# Nanobody mutations against dynein light chain roadblock

The site on dynein light chain roadblock, here a protein from Amniota, poses a problem of mixed chemistry. Nonpolar side chains from a helix and several strands lie among acidic and basic groups, so a binder has to cover greasy surface without stranding charges. The binder is a 112-residue nanobody. All structures and binding effects here come from computational prediction, not laboratory measurement.

Target sequence: QAEVEETLKRLQSQKGVQGIIVVNTEGIPIKSTMDNPTTTQYASLMHSFILKARSTVREIDPQNDLTFLRIRSKKNEIMVAPDKDYFLIVIQNPTE

Starting nanobody: EVQLVESGGGLVQAGGSLRLSCVASGITSRLLGMAWYRQPPGNERDWVATILLDLTFYADSVKGRFTVSRDNAKNTLYLQMNSLEPEDTATYYCWDFIRDIWGQGTLVTVSS

Here is the predicted structure of the unmutated complex.
Amino acid sequence: QAEVEETLKRLQSQKGVQGIIVVNTEGIPIKSTMDNPTTTQYASLMHSFILKARSTVREIDPQNDLTFLRIRSKKNEIMVAPDKDYFLIVIQNPTE
Amino acid sequence: EVQLVESGGGLVQAGGSLRLSCVASGITSRLLGMAWYRQPPGNERDWVATILLDLTFYADSVKGRFTVSRDNAKNTLYLQMNSLEPEDTATYYCWDFIRDIWGQGTLVTVSS
Repeated sequence: QAEVEETLKRLQSQKGVQGIIVVNTEGIPIKSTMDNPTTTQYASLMHSFILKARSTVREIDPQNDLTFLRIRSKKNEIMVAPDKDYFLIVIQNPTE
Repeated sequence: EVQLVESGGGLVQAGGSLRLSCVASGITSRLLGMAWYRQPPGNERDWVATILLDLTFYADSVKGRFTVSRDNAKNTLYLQMNSLEPEDTATYYCWDFIRDIWGQGTLVTVSS
């Protein structure tokens, strides 16, 4: 547990990573490198967004499924990826 | 129940190459957050490489010589190790740091 938190912090200090958040399938953050208000905001908003993105991909093609969502904005890039039992949010600087 | 099994270790001469594999079983995992660590004989476990989504990170001591990658179709994480040195001798472990699951390790011995 402590080793996981230390690893996440080390990754955050590298390659322009602003934050790393792990969210369960219910939208509850279970691991984060960011403060509580920021974590809660990202988790809630990205949970809603990824569910809609998944349904959109499947509505267009029922045999398809979302694997990766990337949102580029002026101040950052938000990457969201689902796995079986969680989804991962990585926030990084806008220039790769 | 998720299990990680490393393989590909062995004895190799300095300057040689090895590719380690870490196979995930028990659930279908995308291996989104995985790392390689190594434990030299009689020493603490050292970080080697990490893959997080499409980002890769390397310890200074292996940068340019080692490459981490994954093949989701095979549920496998790889560590390609080139230009091996005796100092690379260690037991190598893969770690799913999102789920906090470690493999049991595979031994790499680099002879001079």

Numbering is sequential along each chain and follows no antibody scheme. A script chooses the mutations, always in the binder, and applies them to the running best, initially the starting nanobody.

## Trial 1: Arg30Tyr/Phe57Tyr

The Arg30Tyr/Phe57Tyr substitution is predicted to reduce affinity for the target. In CDR1, Arg30 hydrogen-bonds to the target backbone at Thr67 and Pro82, and its own backbone bonds to target Asp83. Tyrosine only rests against Thr67. In CDR2, Tyr57 keeps target Leu11 and Gln14 but loses Val17. The missing hydrogen bonds are a plausible cost, and the starting design stays.

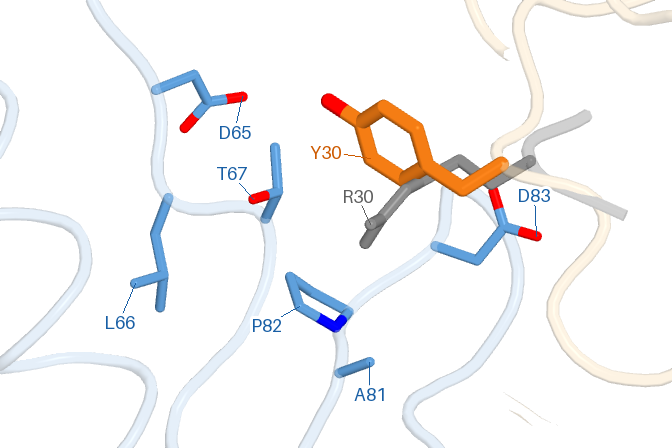
Arg30Tyr near target Thr67, Pro82 and Asp83, with the old side chain gray, the new one orange and target residues blue. The close-ups each come from a single predicted structure, whose polar contacts are dashed; the text goes by what most predictions agree on, which may be fewer bonds.

## Trial 2: Thr50Ile/Phe57Glu

Thr50Ile/Phe57Glu is likely, by prediction, a better binder than the running best. Thr50 in CDR2 meets only target Leu11, whereas isoleucine spans Thr7, Arg10 and Leu11 along the helix. Glu57 gives up the ring's packing, but binder Leu55 now reaches target Val17, and the backbone of binder Thr56 bonds to target Gln14. Better helix coverage may outweigh the losses, which include binder Tyr37's bond to target Arg10. Both mutations are carried forward.

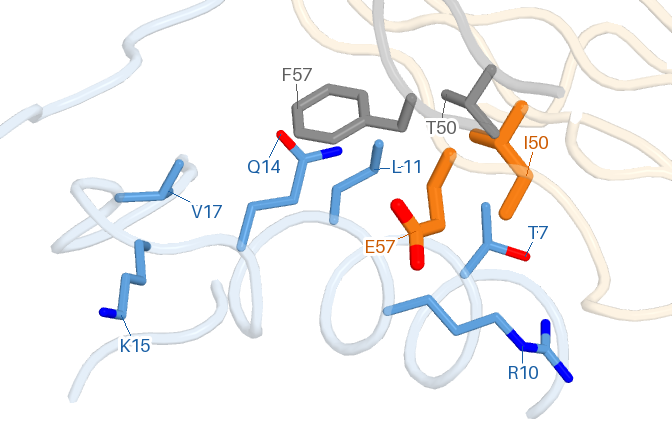
Thr50Ile and Phe57Glu with target Thr7, Arg10, Leu11, Gln14 and Val17.

## Trial 3: Thr28Ser/Leu32Ile

Binding-wise, the Thr28Ser/Leu32Ile variant is modelled as impaired. Position 28 hardly engages the target in either form. Leu32 lies on target Ala81, Tyr86 and Leu88, and isoleucine trades Ala81 for Asp83, while binder Arg30 loses its hold on that aspartate. Branching nearer the backbone may unsettle CDR1.

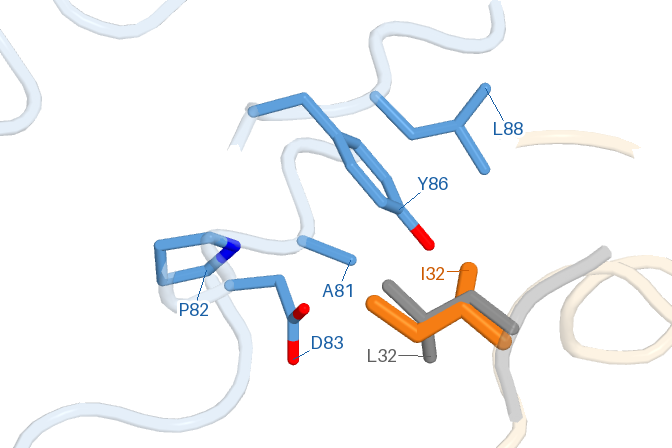
Leu32Ile with target Ala81, Asp83, Tyr86 and Leu88.

## Trial 4: Leu31Val/Leu52Lys

For Leu31Val/Leu52Lys, the computed call is that binding is sharply down. Leu31 only grazes target Asp83, while Leu52 sits among target Leu11, Ile20 and Leu88. The variant cannot be placed reliably, so its contacts are unknown. A charge in that nonpolar patch would be costly, which makes lysine the likelier cause.

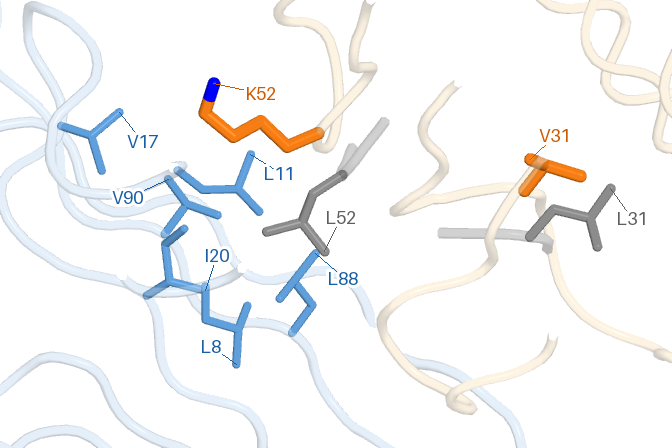
Leu52Lys and Leu31Val with target Leu11, Ile20, Leu88 and Val90.

## Trial 5: Leu55Ile/Trp95Met

Predicted affinity for Leu55Ile/Trp95Met declines from the running best. Position 55 moves from target Val17 to Lys15, and the bond from binder Thr56 to target Gln14 disappears. In CDR3, Trp95 covers target Glu3 and Val4, but the slimmer methionine reaches only Val4. New hydrogen bonds from binder Tyr37 to the helix apparently do not compensate.

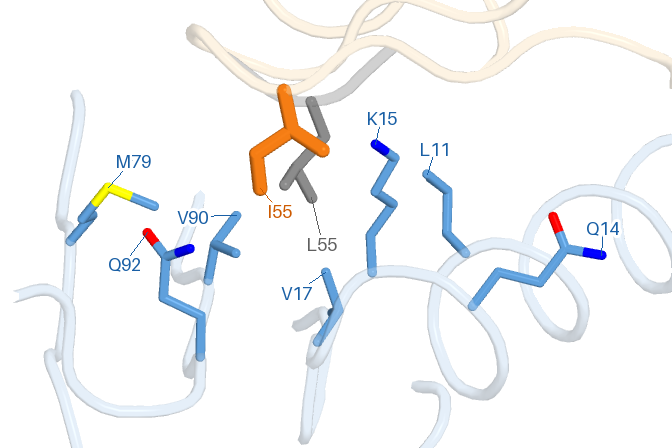
Leu55Ile with target Gln14, Lys15 and Val17.

## Trial 6: Leu31Lys/Arg99Tyr

The Leu31Lys/Arg99Tyr variant is expected to leave this binder much less able to bind the target. Lys31 finds no lasting partner. Arg99 in CDR3 forms salt bridges with target Asp83 and Asp85 and leans on Tyr86. Tyrosine still reaches these residues and hydrogen-bonds to the aspartates, which suggests that the acidic patch needs a positive charge as well as a donor.

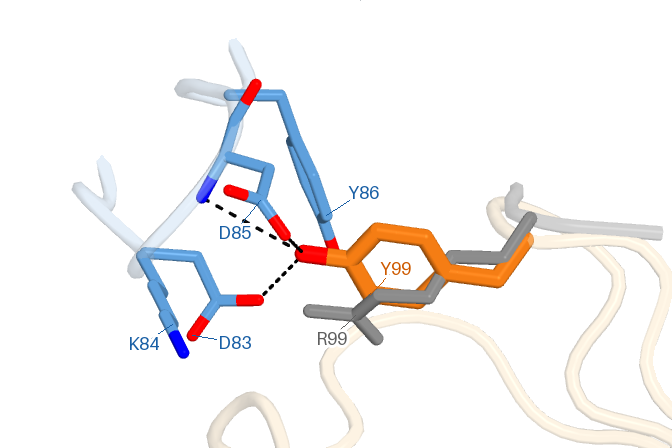
Arg99Tyr with target Asp83, Asp85 and Tyr86.

## Trial 7: Leu52Gln/Asp54Leu

The Leu52Gln/Asp54Leu substitution greatly reduces predicted affinity. Gln52 keeps target Leu11 and Leu88 but loses Ile20, and it brings a polar amide into nonpolar surroundings. Asp54 is only loosely associated with target Arg70, and leucine removes the complementary charge while merely brushing Phe68, Arg70 and Met79. Either mismatch could contribute.

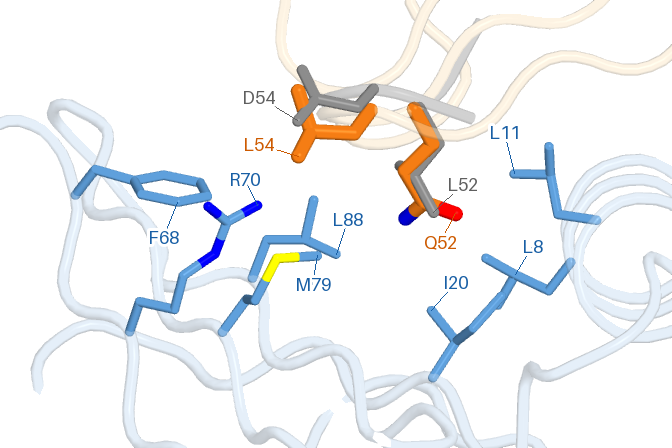
Leu52Gln and Asp54Leu with target Leu11, Ile20, Arg70 and Leu88.

## Trial 8: Leu32Tyr/Phe97Leu

Leu32Tyr/Phe97Leu is modelled as a poorer binder than the running best. Tyr32 leaves target Tyr86 and Leu88 and bonds to the backbone of Thr67, while binder Arg30 loses its bonds to Thr67, Pro82 and Asp83. The larger ring seems to compete with the arginine. Leu97 keeps target Leu8 but gives up Thr7.

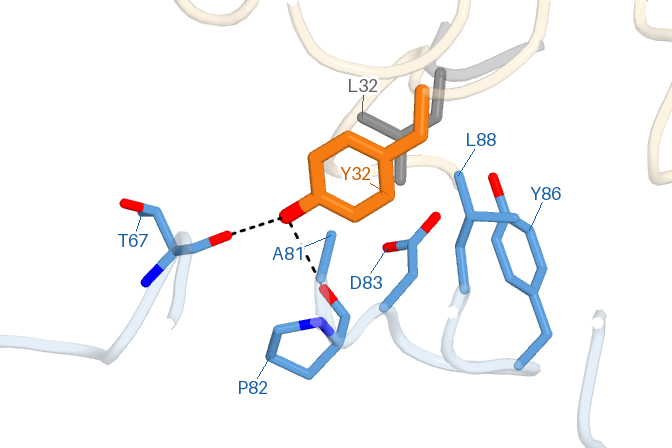
Leu32Tyr with target Thr67, Ala81, Tyr86 and Leu88.

## Trial 9: Arg30Lys/Leu55Lys

Binding of the Arg30Lys/Leu55Lys variant is computed to be impaired. Lys30 preserves the charge but holds only the target backbone at Pro82, perhaps because an amine cannot span acceptors as arginine's broad guanidinium does. Lys55 keeps target Val17, adds Lys15 and bonds to Gln92, without rescuing the pair.

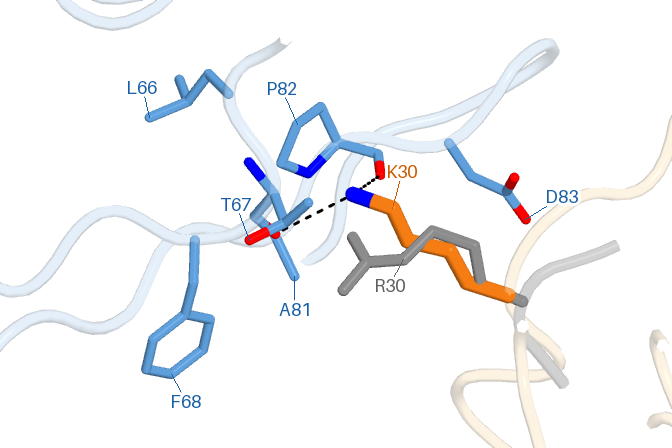
Arg30Lys with target Thr67, Pro82 and Asp83.

## Trial 10: Thr28Lys/Arg30Gly

The prediction for Thr28Lys/Arg30Gly is that binding is far down. Thr28 skims target Asp83 and Lys84, and lysine makes no persistent contact. Gly30 retains just a faint touch on target Asp83, with the bonds to Thr67 and Pro82 gone. Together with the tyrosine and lysine variants, this points to Arg30 as an anchor.

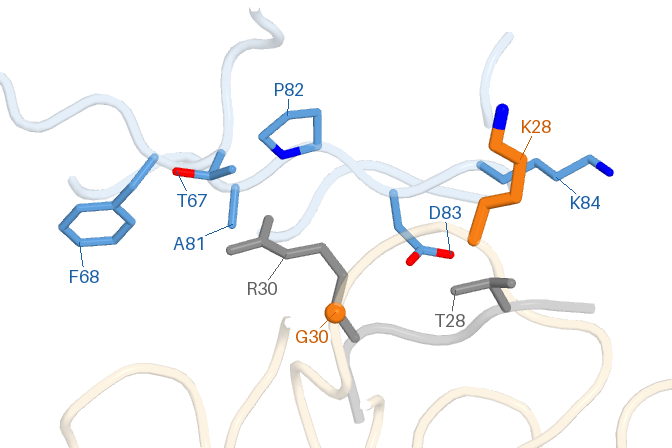
Arg30Gly and Thr28Lys with target Thr67, Pro82, Asp83 and Lys84.

## Trial 11: Leu31Asn/Ile98Val

Leu31Asn/Ile98Val shows a decline in modelled affinity from the running best. Asn31 drops leucine's marginal contact with target Asp83. Ile98 in CDR3 bridges target Val22 and Tyr86, while valine, a carbon shorter, reaches only Tyr86. The lost nonpolar contact may matter, though binder Arg30 also eases off Asp83.

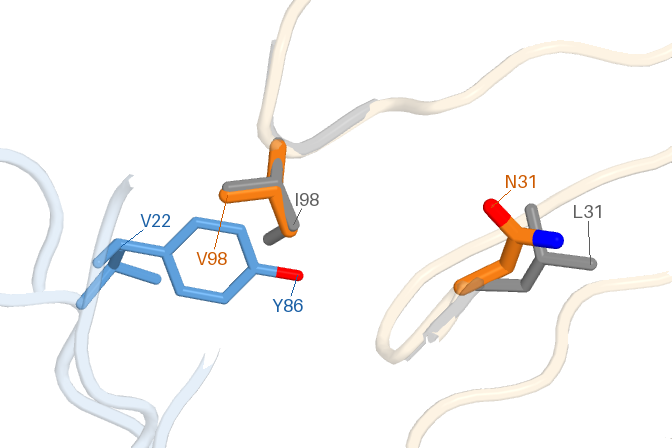
Ile98Val and Leu31Asn with target Val22 and Tyr86.

## Trial 12: Gly33Asn/Asp54Glu

The Gly33Asn/Asp54Glu variant is predicted to leave this binder better able to bind the target. Where Gly33 offers almost nothing, asparagine hydrogen-bonds to target Tyr86 and lies against Leu88. Glu54, longer than aspartate, turns a loose approach to target Arg70 into a salt bridge. Binder Arg99 also gains a bond to Tyr86. These gains appear to outweigh binder Leu32's withdrawal from target Ala81 and Tyr86 and the loss of Arg30's backbone bond. Both mutations join the running best.

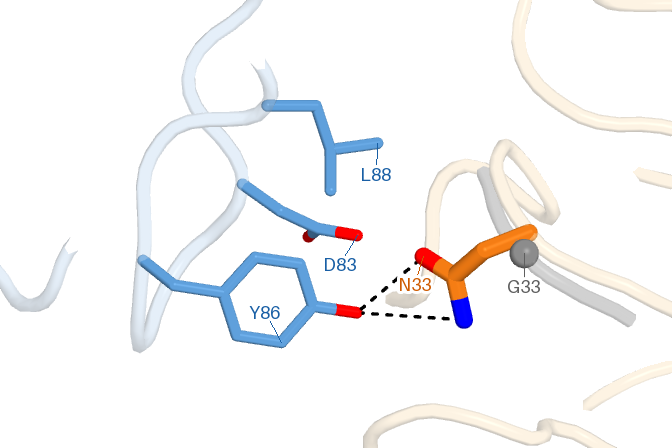
Gly33Asn with target Asp83, Tyr86 and Leu88.

## Trial 13: Ile50Val/Leu55Pro

The Ile50Val/Leu55Pro substitution is computed to reduce affinity severely. Val50 retreats from target Thr7 and Arg10, keeping only Leu11. Pro55 leaves target Val17, and binder Thr56 loses its bond to target Gln14. Proline restricts the backbone and may reshape CDR2 just as its helix coverage shrinks.

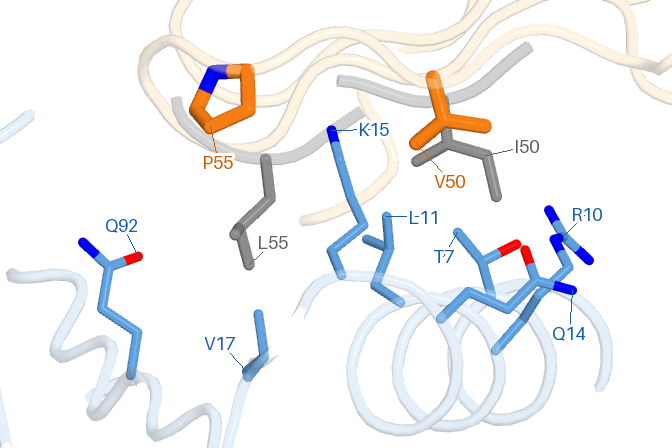
Ile50Val and Leu55Pro with target Thr7, Arg10, Leu11, Gln14 and Val17.

## Trial 14: Glu57Asp/Trp95Glu

Glu57Asp/Trp95Glu is expected to be a poorer binder than the running best. Asp57 stays as peripheral to target Arg10, Leu11 and Gln14 as glutamate. Glu95 gives up the ring's contact with target Glu3 and Val4 and sets a negative charge beside Glu3. Repulsion and lost packing there are the likelier explanation.

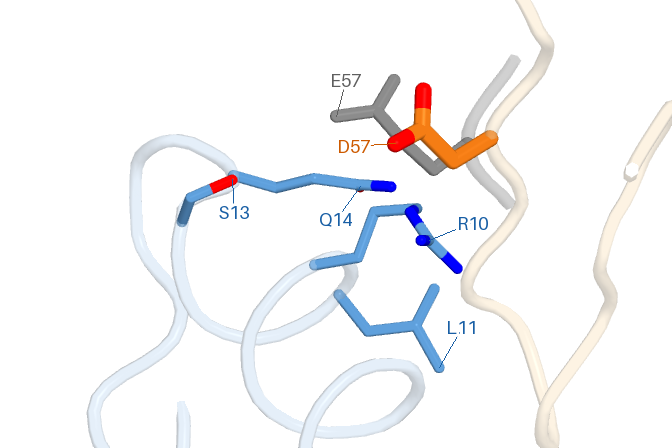
Glu57Asp with target Arg10, Leu11 and Gln14.

## Trial 15: Leu32Val/Leu55Pro

Binding-wise, the Leu32Val/Leu55Pro variant is heavily impaired in the prediction. Val32 falls short of target Leu88, which leucine reaches. Pro55 again loses target Val17, along with binder Thr56's bond to target Gln14. Large drops with different partner mutations implicate the proline, although it is never tested alone.

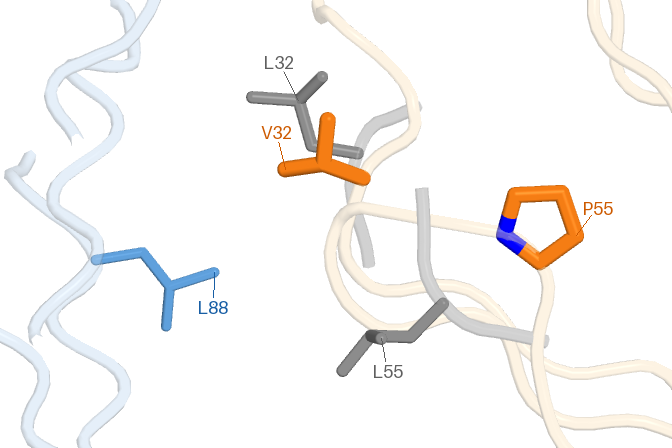
Leu55Pro and Leu32Val with target Leu88, the old binder laid onto the new pose.

## Trial 16: Asn33Phe/Leu55Asn

For Asn33Phe/Leu55Asn, modelled binding is steeply down. Phe33 touches target Ile20 and Leu88 but cannot hydrogen-bond to Tyr86, and binder Arg99 loses its bonds to Asp85 and Tyr86. Asn55 exchanges target Val17 for a glancing contact with Gln92, and the bond to Gln14 goes too. The added ring seems a poor trade for this polar network.

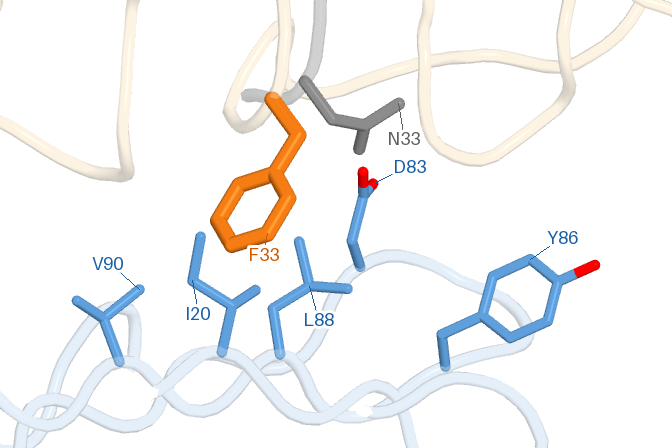
Asn33Phe with target Ile20, Tyr86 and Leu88.

## Trial 17: Leu55His/Thr56Ile

Expected affinity for Leu55His/Thr56Ile falls below that of the running best. His55 keeps target Val17 and bonds to Gln92, and binder Leu52 gains contact with target Ile20, Leu88 and Val90. Ile56, however, lacks the backbone bond to target Gln14. That loss may count, but the contacts do not clearly explain the decline.

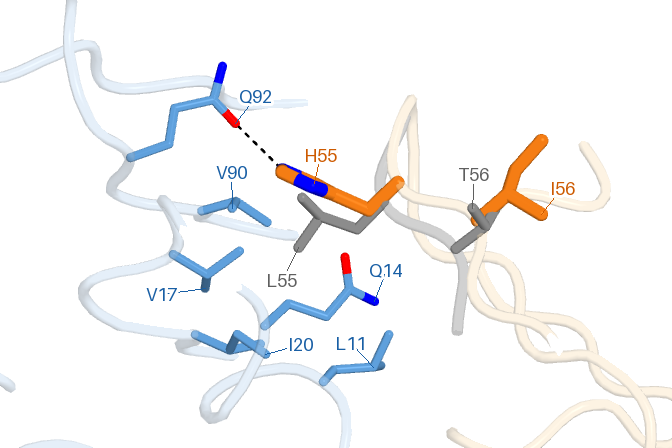
Leu55His and Thr56Ile with target Gln14, Val17 and Gln92.

## Trial 18: Leu52Phe/Leu55Tyr

The Leu52Phe/Leu55Tyr variant is predicted to be less able to bind the target. Phe52 extends from target Leu11 to Ile20, Leu88 and Val90, and Tyr55 keeps Val17 while adding Gln14 and a bond to Gln92. Yet binder Ile50 leaves target Thr7, and binder Thr56 loses its bond to Gln14. The rings may displace CDR2 despite covering more surface.

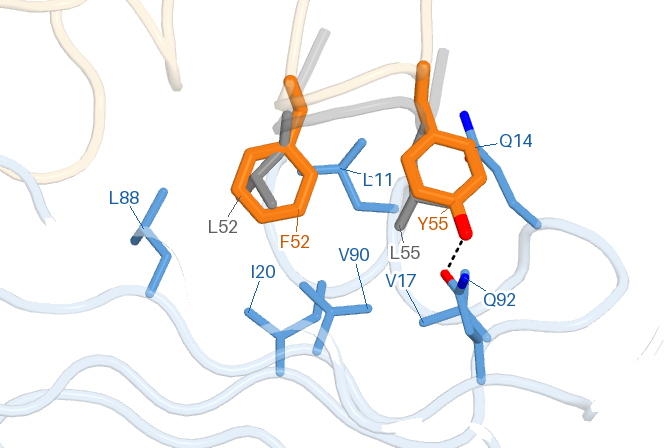
Leu52Phe and Leu55Tyr with target Leu11, Val17, Ile20, Leu88 and Gln92.

## The overall best design

The best design comes from trial 12 and carries Gly33Asn/Thr50Ile/Asp54Glu/Phe57Glu. Its interface is modelled with confidence, and it is predicted to bind better than the starting nanobody.

Final sequence: EVQLVESGGGLVQAGGSLRLSCVASGITSRLLNMAWYRQPPGNERDWVAIILLELTEYADSVKGRFTVSRDNAKNTLYLQMNSLEPEDTATYYCWDFIRDIWGQGTLVTVSS

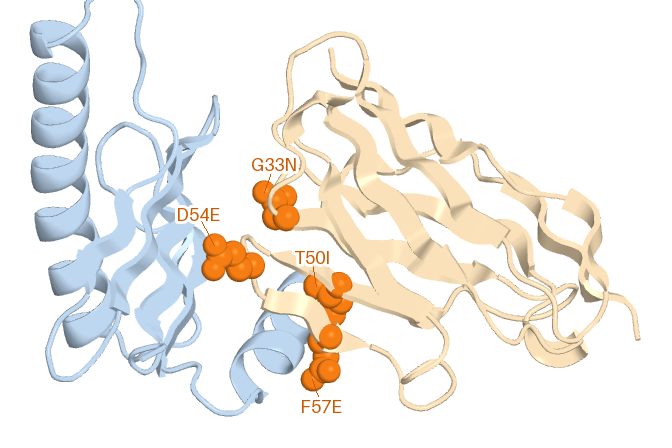
The final complex, with the target pale blue, the binder pale orange and side chains that differ from the start as orange spheres.

## What this target wants

Because mutations come in pairs, preferences at single positions are inferences. The predictions favor a nonpolar center, with binder Leu32, Leu52, Leu53 and Ile98 against the target's strands and Leu11, and binder Ile50, Trp95 and Phe97 along the helix. They favor leucine at binder position 55, against target Val17, with Thr56's backbone bond to target Gln14 intact.

Around that center, they favor polar groups of matching reach and charge: binder Arg30 for the target backbone at Thr67 and Pro82, Arg99 for target Asp83 and Asp85, Glu54 for target Arg70, and Asn33 for target Tyr86. They disfavor replacing either arginine, polar side chains at binder position 52, proline at 55, an acid at 95, and shorter side chains at 32, 50 or 98. Larger rings at 32, 33, 52 or 55 also fare worse, each time with existing hydrogen bonds lost.